# Fitting a helical minibinder to a MarR-type domain

A surface that mixes small nonpolar patches with charges and exposed backbone poses a chemical problem: a binder must cover the patches without stranding polar groups away from water. The site here, on an HTH marR-type domain-containing protein from Actinomycetes, spread that mixture across a helix, strands and loops.

Target sequence: MSPSASQPLTKDVTEELRALVYELSRRLDEHSRRCVTELGLTLPQANALRDLDTPLTTRELAERMCCEPSNVTFVIDRLEAAGLVERRPHPHDRRARHLVLTAPGIELRHRLLDLVSRESPLAHLTASERGHLRDDLLRALDREPAVSTGPSPSPRRPSR

Starting binder, 64 residues: MKYKLRRNFKSKEELEEYLEELKEELERILKKYKKSKGKDKKKYAKEWYEVRDIFFYVWIIKKQ

The predicted pose of the binder on its target:
């Protein structure tokens, strides 16, 4: 595509970045869908397994998955029937039910996470590069880093 | 089993450290479970669920 008549449009890094982020997001989604299908899961089932790294109520899981609680209940019913998830009542509040992984469930979750990370579009980056990317994305989203900062920069050495 | 239900912690940090210890123990037992067969597999599953129940109760304390 030719630039406009006088090339008043400089290459806008912000617009380029938007396009790159969109493309990366699409590639990550395609990779995840491929991994999920390989394990015989639907995408909602895989997302639920990922998010159940801690015990959650149905409402809490729905919030993490950004979907209606009824959709979560359907997904959880399928996972429970497969022996991957249990519903457990709270010991002091019988109305509060928490979703927890079974031993086969956590085993499958680990396989999913390993498979997703193995050939991820981000796997071509070094650990340092992924750390810098994370930090930049957090700043763009106006968020704080979680626990540790990214990798420290190389020591400054004039004679190095 | 080394772990028992704790209901009292001096700080959020102490509670978080205990949850991490429980997660590490769950991982250790899970590795044994995956490699075992028959009676041993049932034994490690039982141990795993016992620690998981403790993790569940401690995690509920954290949410309050």

All structures were computed, and every effect on binding was judged from a model's assessment of the interface, not measured. Substitutions were made in the binder, each trial starting from the best design so far, called the working design.

## Trial 1: Y49E

Y49, in the binder's second helix, lay against target T102 and A103 and hydrogen-bonded to the A103 backbone. With glutamate there, the variant scored far above the start and became the working design.

E49 kept those contacts, despite the like charge of nearby target E86. A103 sits at the beginning of a helix, where exposed amides and the helix dipole may favor a carboxylate. Contacts also shifted elsewhere: binder Y33 gained a hydrogen bond to target E107, while binder F56 and I60 left target H98.

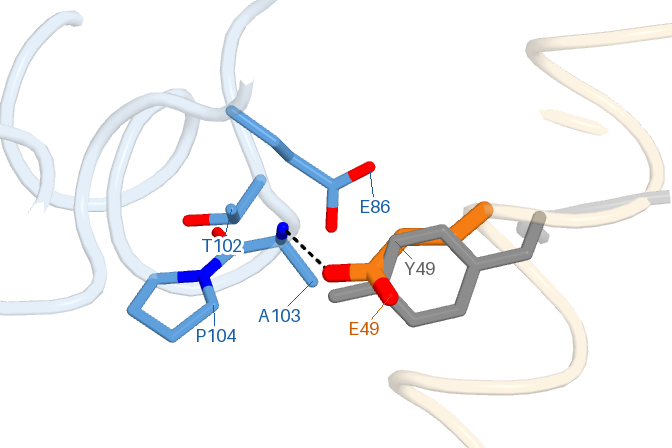
Y49E beside target E86, T102 and A103, with the old side chain gray, the new one orange and target residues blue. Here and below, any dashes link polar atoms that lie close in one sampled model; the description keeps to bonds found in a majority of the models.

## Trial 2: L30H, Y33K, Q64K

L30 touched target I106, Y33 covered target A103, P104 and E107, and Q64 grazed target H92. The combination was predicted to be severely damaging.

The binder could not be placed reliably. Putting polar side chains on the first helix's nonpolar face may have contributed.

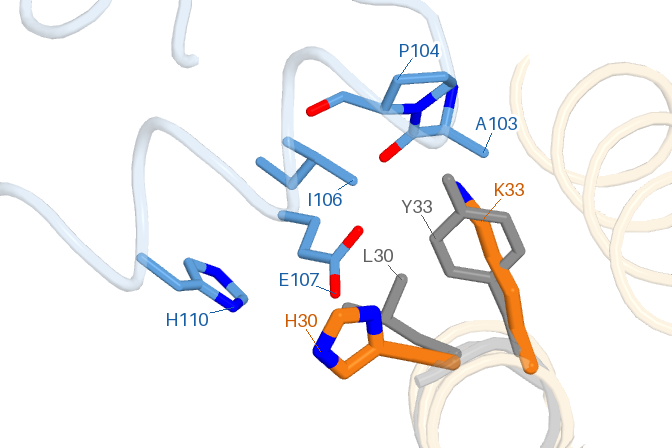
Y33K and L30H overlaid on the earlier pose, near target A103, I106 and E107.

## Trial 3: Y33F, A45T, F56W

Y33 hydrogen-bonded to target E107, A45 just reached target A103, and F56 rested on target T54, P55 and V100. This variant scored below the working design.

F33 preserved the packing without the hydrogen bond, and T45 settled against A103. W56 left V100 and reached target D53 and P153. The missing hydroxyl or the bulkier ring could have been responsible.

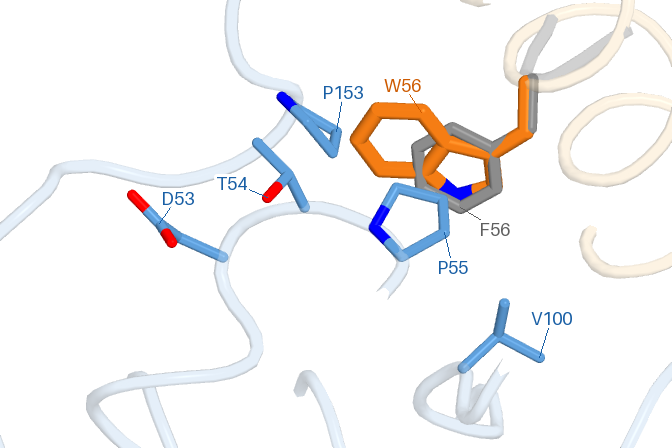
F56W among target D53, T54, P55, V100 and P153.

## Trial 4: Y33H, K34R, I60N

Y33 spanned target A103, P104 and E107; K34 touched E107 and hydrogen-bonded to target H110; I60 met target H90 and P91. Together the substitutions were predicted to be damaging.

H33 still bonded to E107 but covered less surface. R34 traded the H110 bond for a backbone hydrogen bond with E107, and N60 moved to target H92. Reduced nonpolar packing was a plausible cause.

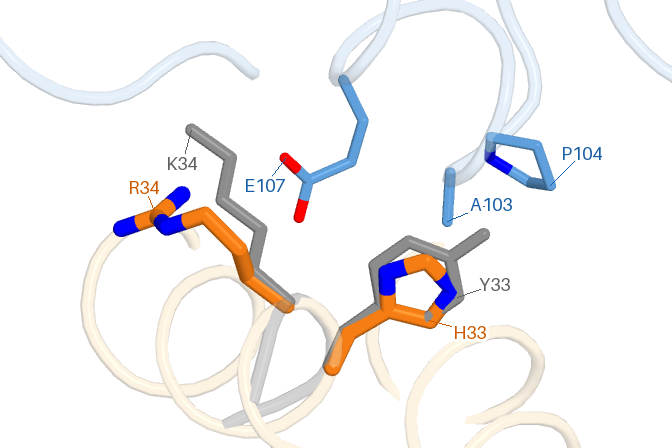
Y33H and K34R by target A103, P104 and E107, with the old binder overlaid on the new pose.

## Trial 5: Y33I, A45S, W48M

Y33 and, marginally, A45 contacted target A103, while W48 lay across target T102, A103 and I106. The result scored far below the working design.

No dependable pose emerged. Removing both aromatic rings may have left the target helix poorly covered.

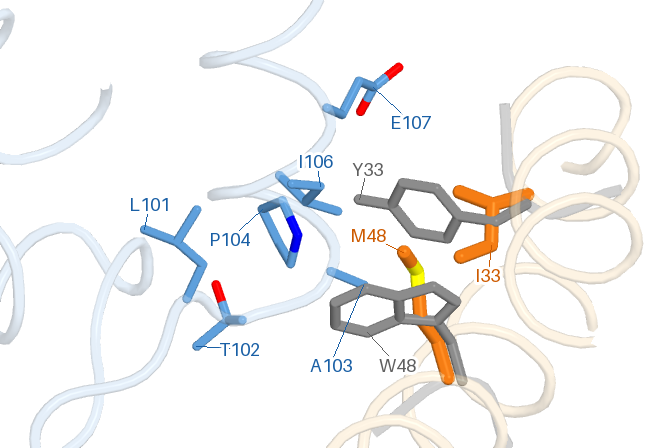
W48M and Y33I on the earlier pose, near target T102, A103, I106 and E107.

## Trial 6: Y33F, K34A, F56L

Y33 and K34 hydrogen-bonded to target E107 and H110, respectively, and F56 sat on target T54, P55 and V100. Replacing them was predicted to be damaging.

Both bonds disappeared, while L56 nestled among target P55, R88, H98 and V100. Losses along the target helix may have outweighed that new packing.

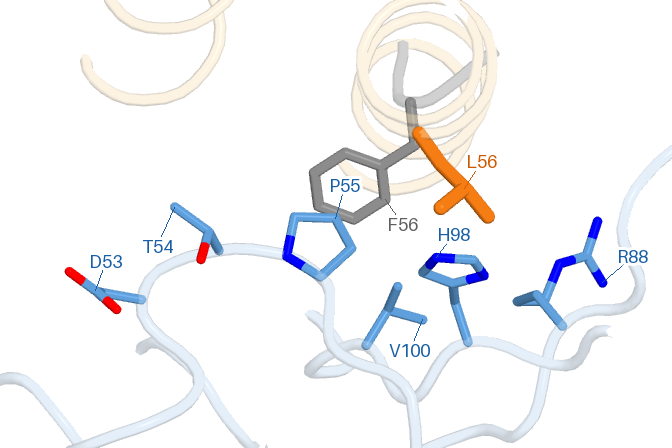
F56L with target P55, R88, H98 and V100.

## Trial 7: A45M, R52L, Y57T, Q64K

R52 formed a salt bridge with target E86 and a hydrogen bond to the target L101 backbone. Y57 leaned on target P91 and H92, whereas A45 and Q64 only brushed the target. The variant scored far below the working design.

Its placement was uncertain. Leucine can make neither of arginine's polar interactions, making R52L a likely contributor.

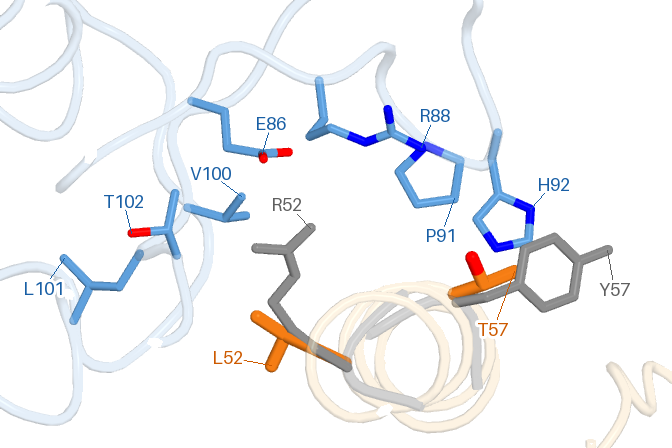
R52L and Y57T on the earlier pose, near target E86, P91, H92 and L101.

## Trial 8: F56L, Y57K, Q64E

F56 contacted target T54, P55 and V100, Y57 touched target P91 and H92, and Q64 skimmed H92. This set was predicted to be advantageous, and all three substitutions were carried forward.

L56 sat as in trial 6, this time with binder Y33 and K34 intact. K57 made no lasting contact and E64 remained peripheral. Binder F55 gained packing against P55, binder W59 bonded to the P55 backbone, and binder I60 reached target H98. The smaller leucine may have let its neighbors settle closer, although it was never tested alone.

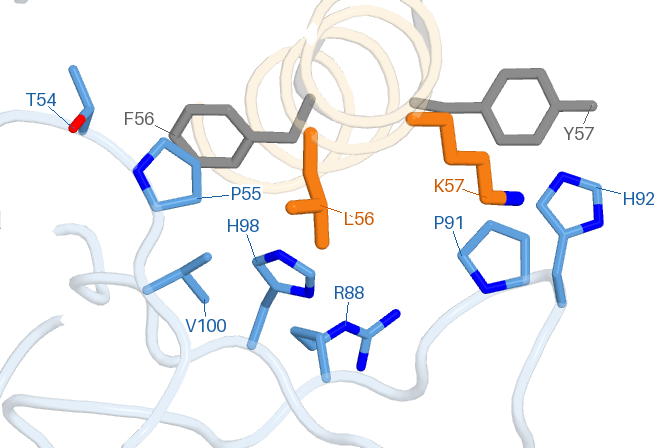
F56L and Y57K with target P55, R88, P91, H92 and H98.

## Trial 9: E49V, R52K, L56I

E49 and R52 bonded to the target backbone at A103 and L101, and L56 lay among target P55, R88, H98 and V100. The changes were predicted to be highly damaging.

The model found no trustworthy arrangement. Valine lacks a carboxylate, lysine lacks arginine's hydrogen-bonding geometry, and isoleucine branches earlier than leucine; any of these could have mattered.

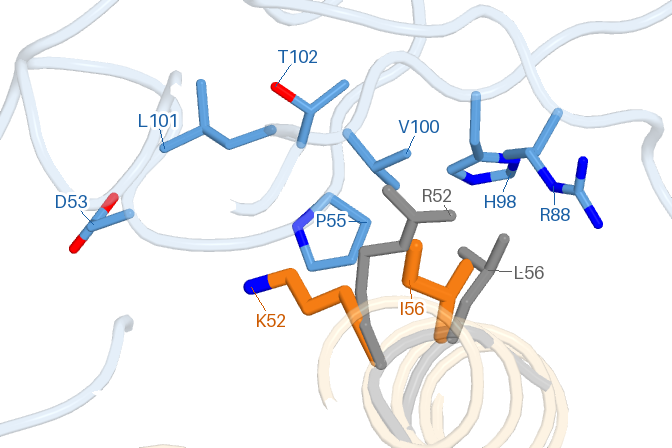
R52K and L56I on the earlier pose, near target P55, R88, H98 and L101.

## Trial 10: E16D, K23N, E49K

E16 had no stable target contact, K23 grazed target G150, and E49 engaged target T102 and A103. The variant scored far below the working design.

Its contacts could not be assigned reliably. Lysine might seem a good partner for target E86, but a positive charge probably suited the start of the target helix poorly, consistent with trial 1.

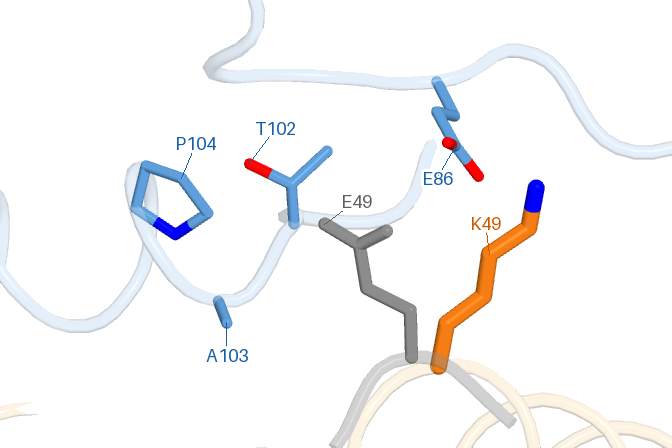
E49K beside target E86, T102, A103 and P104.

## Trial 11: K62L

K62 only brushed target P151. Leucine was predicted to be tolerated, and the working design stayed unchanged.

L62 had no persistent contact, suggesting a peripheral position. New contacts from binder I60 and E64 to target H90 brought no evident benefit.

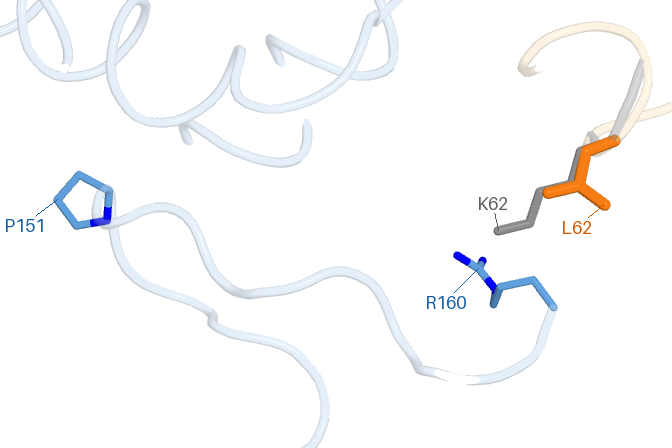
K62L with target P151 and R160.

## Trial 12: R52L, D53L, E64S

Binder R52 and D53 formed salt bridges with target E86 and R88, respectively, while E64 skimmed target H90 and H92. Their replacement was predicted to be severely damaging.

No convincing pose resulted. Leucines would presumably leave the target's charged pair without partners.

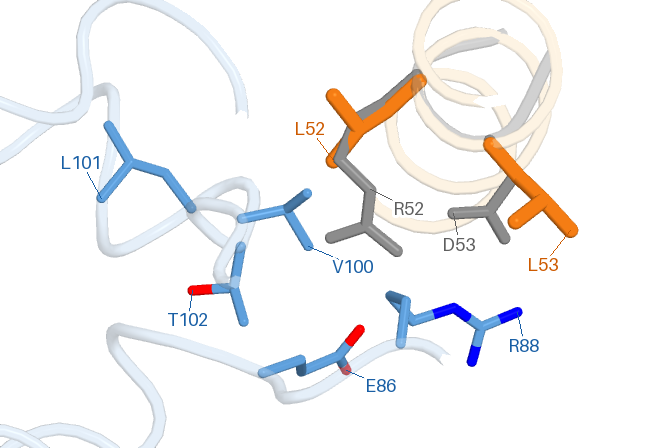
R52L and D53L on the earlier pose, near target E86, R88 and L101.

## Trial 13: K63N

K63 formed a salt bridge with target E60. The asparagine variant scored about level with the working design and was not adopted.

N63 made no regular contact. The lost bridge apparently contributed little, as is common for ion pairs at an interface's edge.

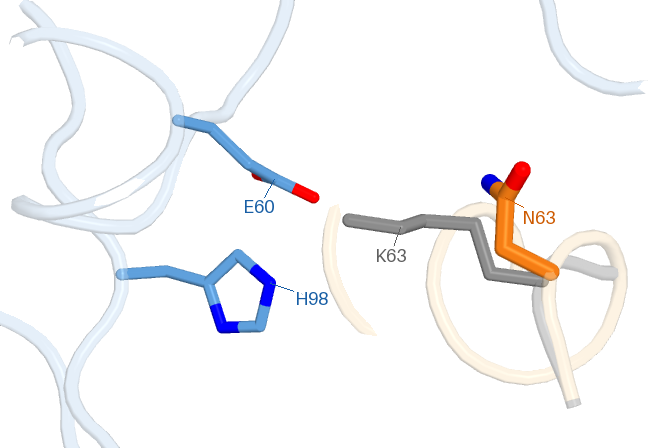
K63N with target E60 and H98.

## Trial 14: Y33I, I60S, E64S

Y33 engaged target A103 and E107, I60 lay on target P91 and H98, and E64 made only glancing contacts. This combination scored far below the working design.

The binder's position was unresolved. Losing the ring and shrinking I60 may have loosened both ends of the interface.

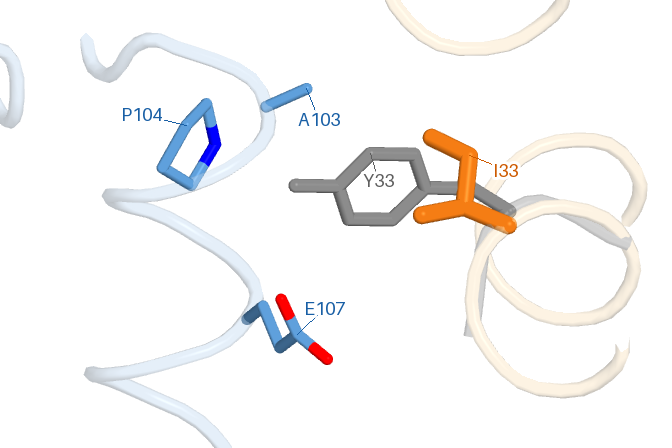
Y33I on the earlier pose, near target A103, P104 and E107.

## Trial 15: K34Q, D53E, L56V

K34 bonded to target H110, binder D53 paired with target R88, and L56 touched target P55, R88, H98 and V100. The substitutions were predicted to be strongly damaging.

There was no reliable pose to inspect. Glutamate preserves charge and valine preserves hydrophobicity, so side-chain length may have mattered, as may the loss of K34.

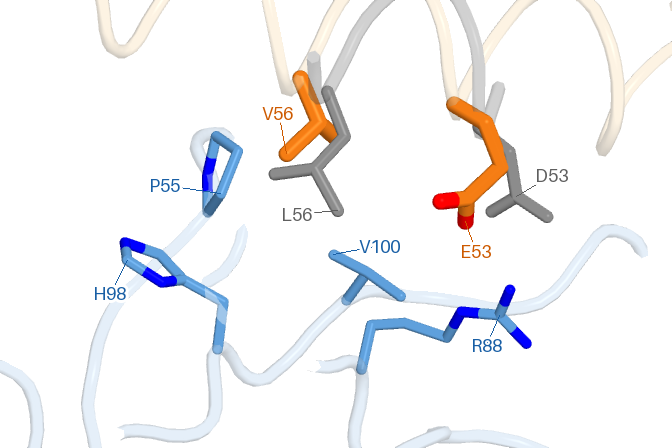
L56V and D53E with target P55, R88, H98 and V100.

## Trial 16: L26M, W48L, I61K, K62L

W48 covered target T102, A103 and I106. L26 and I61 had no sustained target contact, and K62 grazed target P151. The variant scored above the working design and replaced it.

L48 retained A103 and I106, M26 just reached I106, and K61 and L62 made no lasting contact. Binder L30 gained packing against target E107 and H110, although E107 lost its hydrogen bond with binder Y33 and its salt bridge with binder K41, and binder L56 left target V100. A smaller residue at 48 may have improved the first helix's fit, but its effect was not isolated.

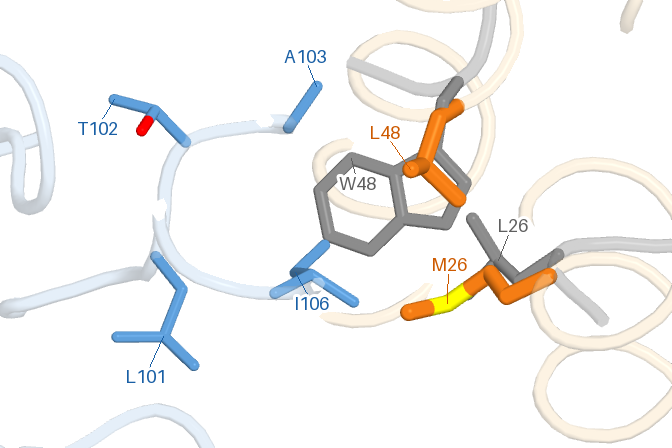
W48L and L26M with target L101, T102, A103 and I106.

## What the predictions favor

The best design came from trial 16 and scored far above the start, with a confidently predicted interface. It carried L26M, W48L, Y49E, F56L, Y57K, I61K, K62L and Q64E.

Final sequence: MKYKLRRNFKSKEELEEYLEELKEEMERILKKYKKSKGKDKKKYAKELEEVRDIFLKVWIKLKE

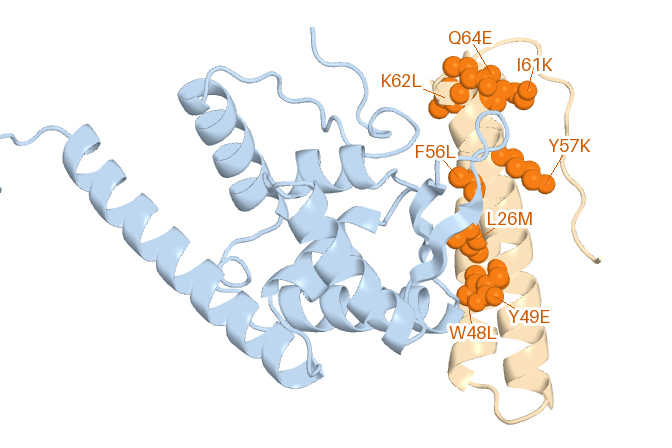
The final complex, with the target pale blue, the binder pale orange and side chains that differ from the start as orange spheres.

The clearest preference was for glutamate at binder position 49, facing the start of the target helix. Other preferences rested on combined substitutions and were less certain. Along that helix, the predictions favored binder L30 and L48 for nonpolar packing, with tyrosine at 33 and lysine at 34. Across the strands, they favored binder R52 and D53 opposite target E86 and R88. Toward the loops, they favored leucine at binder 56, flanked by hydrophobic F55, W59 and I60.

Binder positions 62 and 63 each tolerated a substitution. The predictions argued against combinations that removed or resized the central charged pair, put lysine or valine at 49, replaced Y33, made 30 or 60 polar, or placed tryptophan or a β-branched side chain at 56.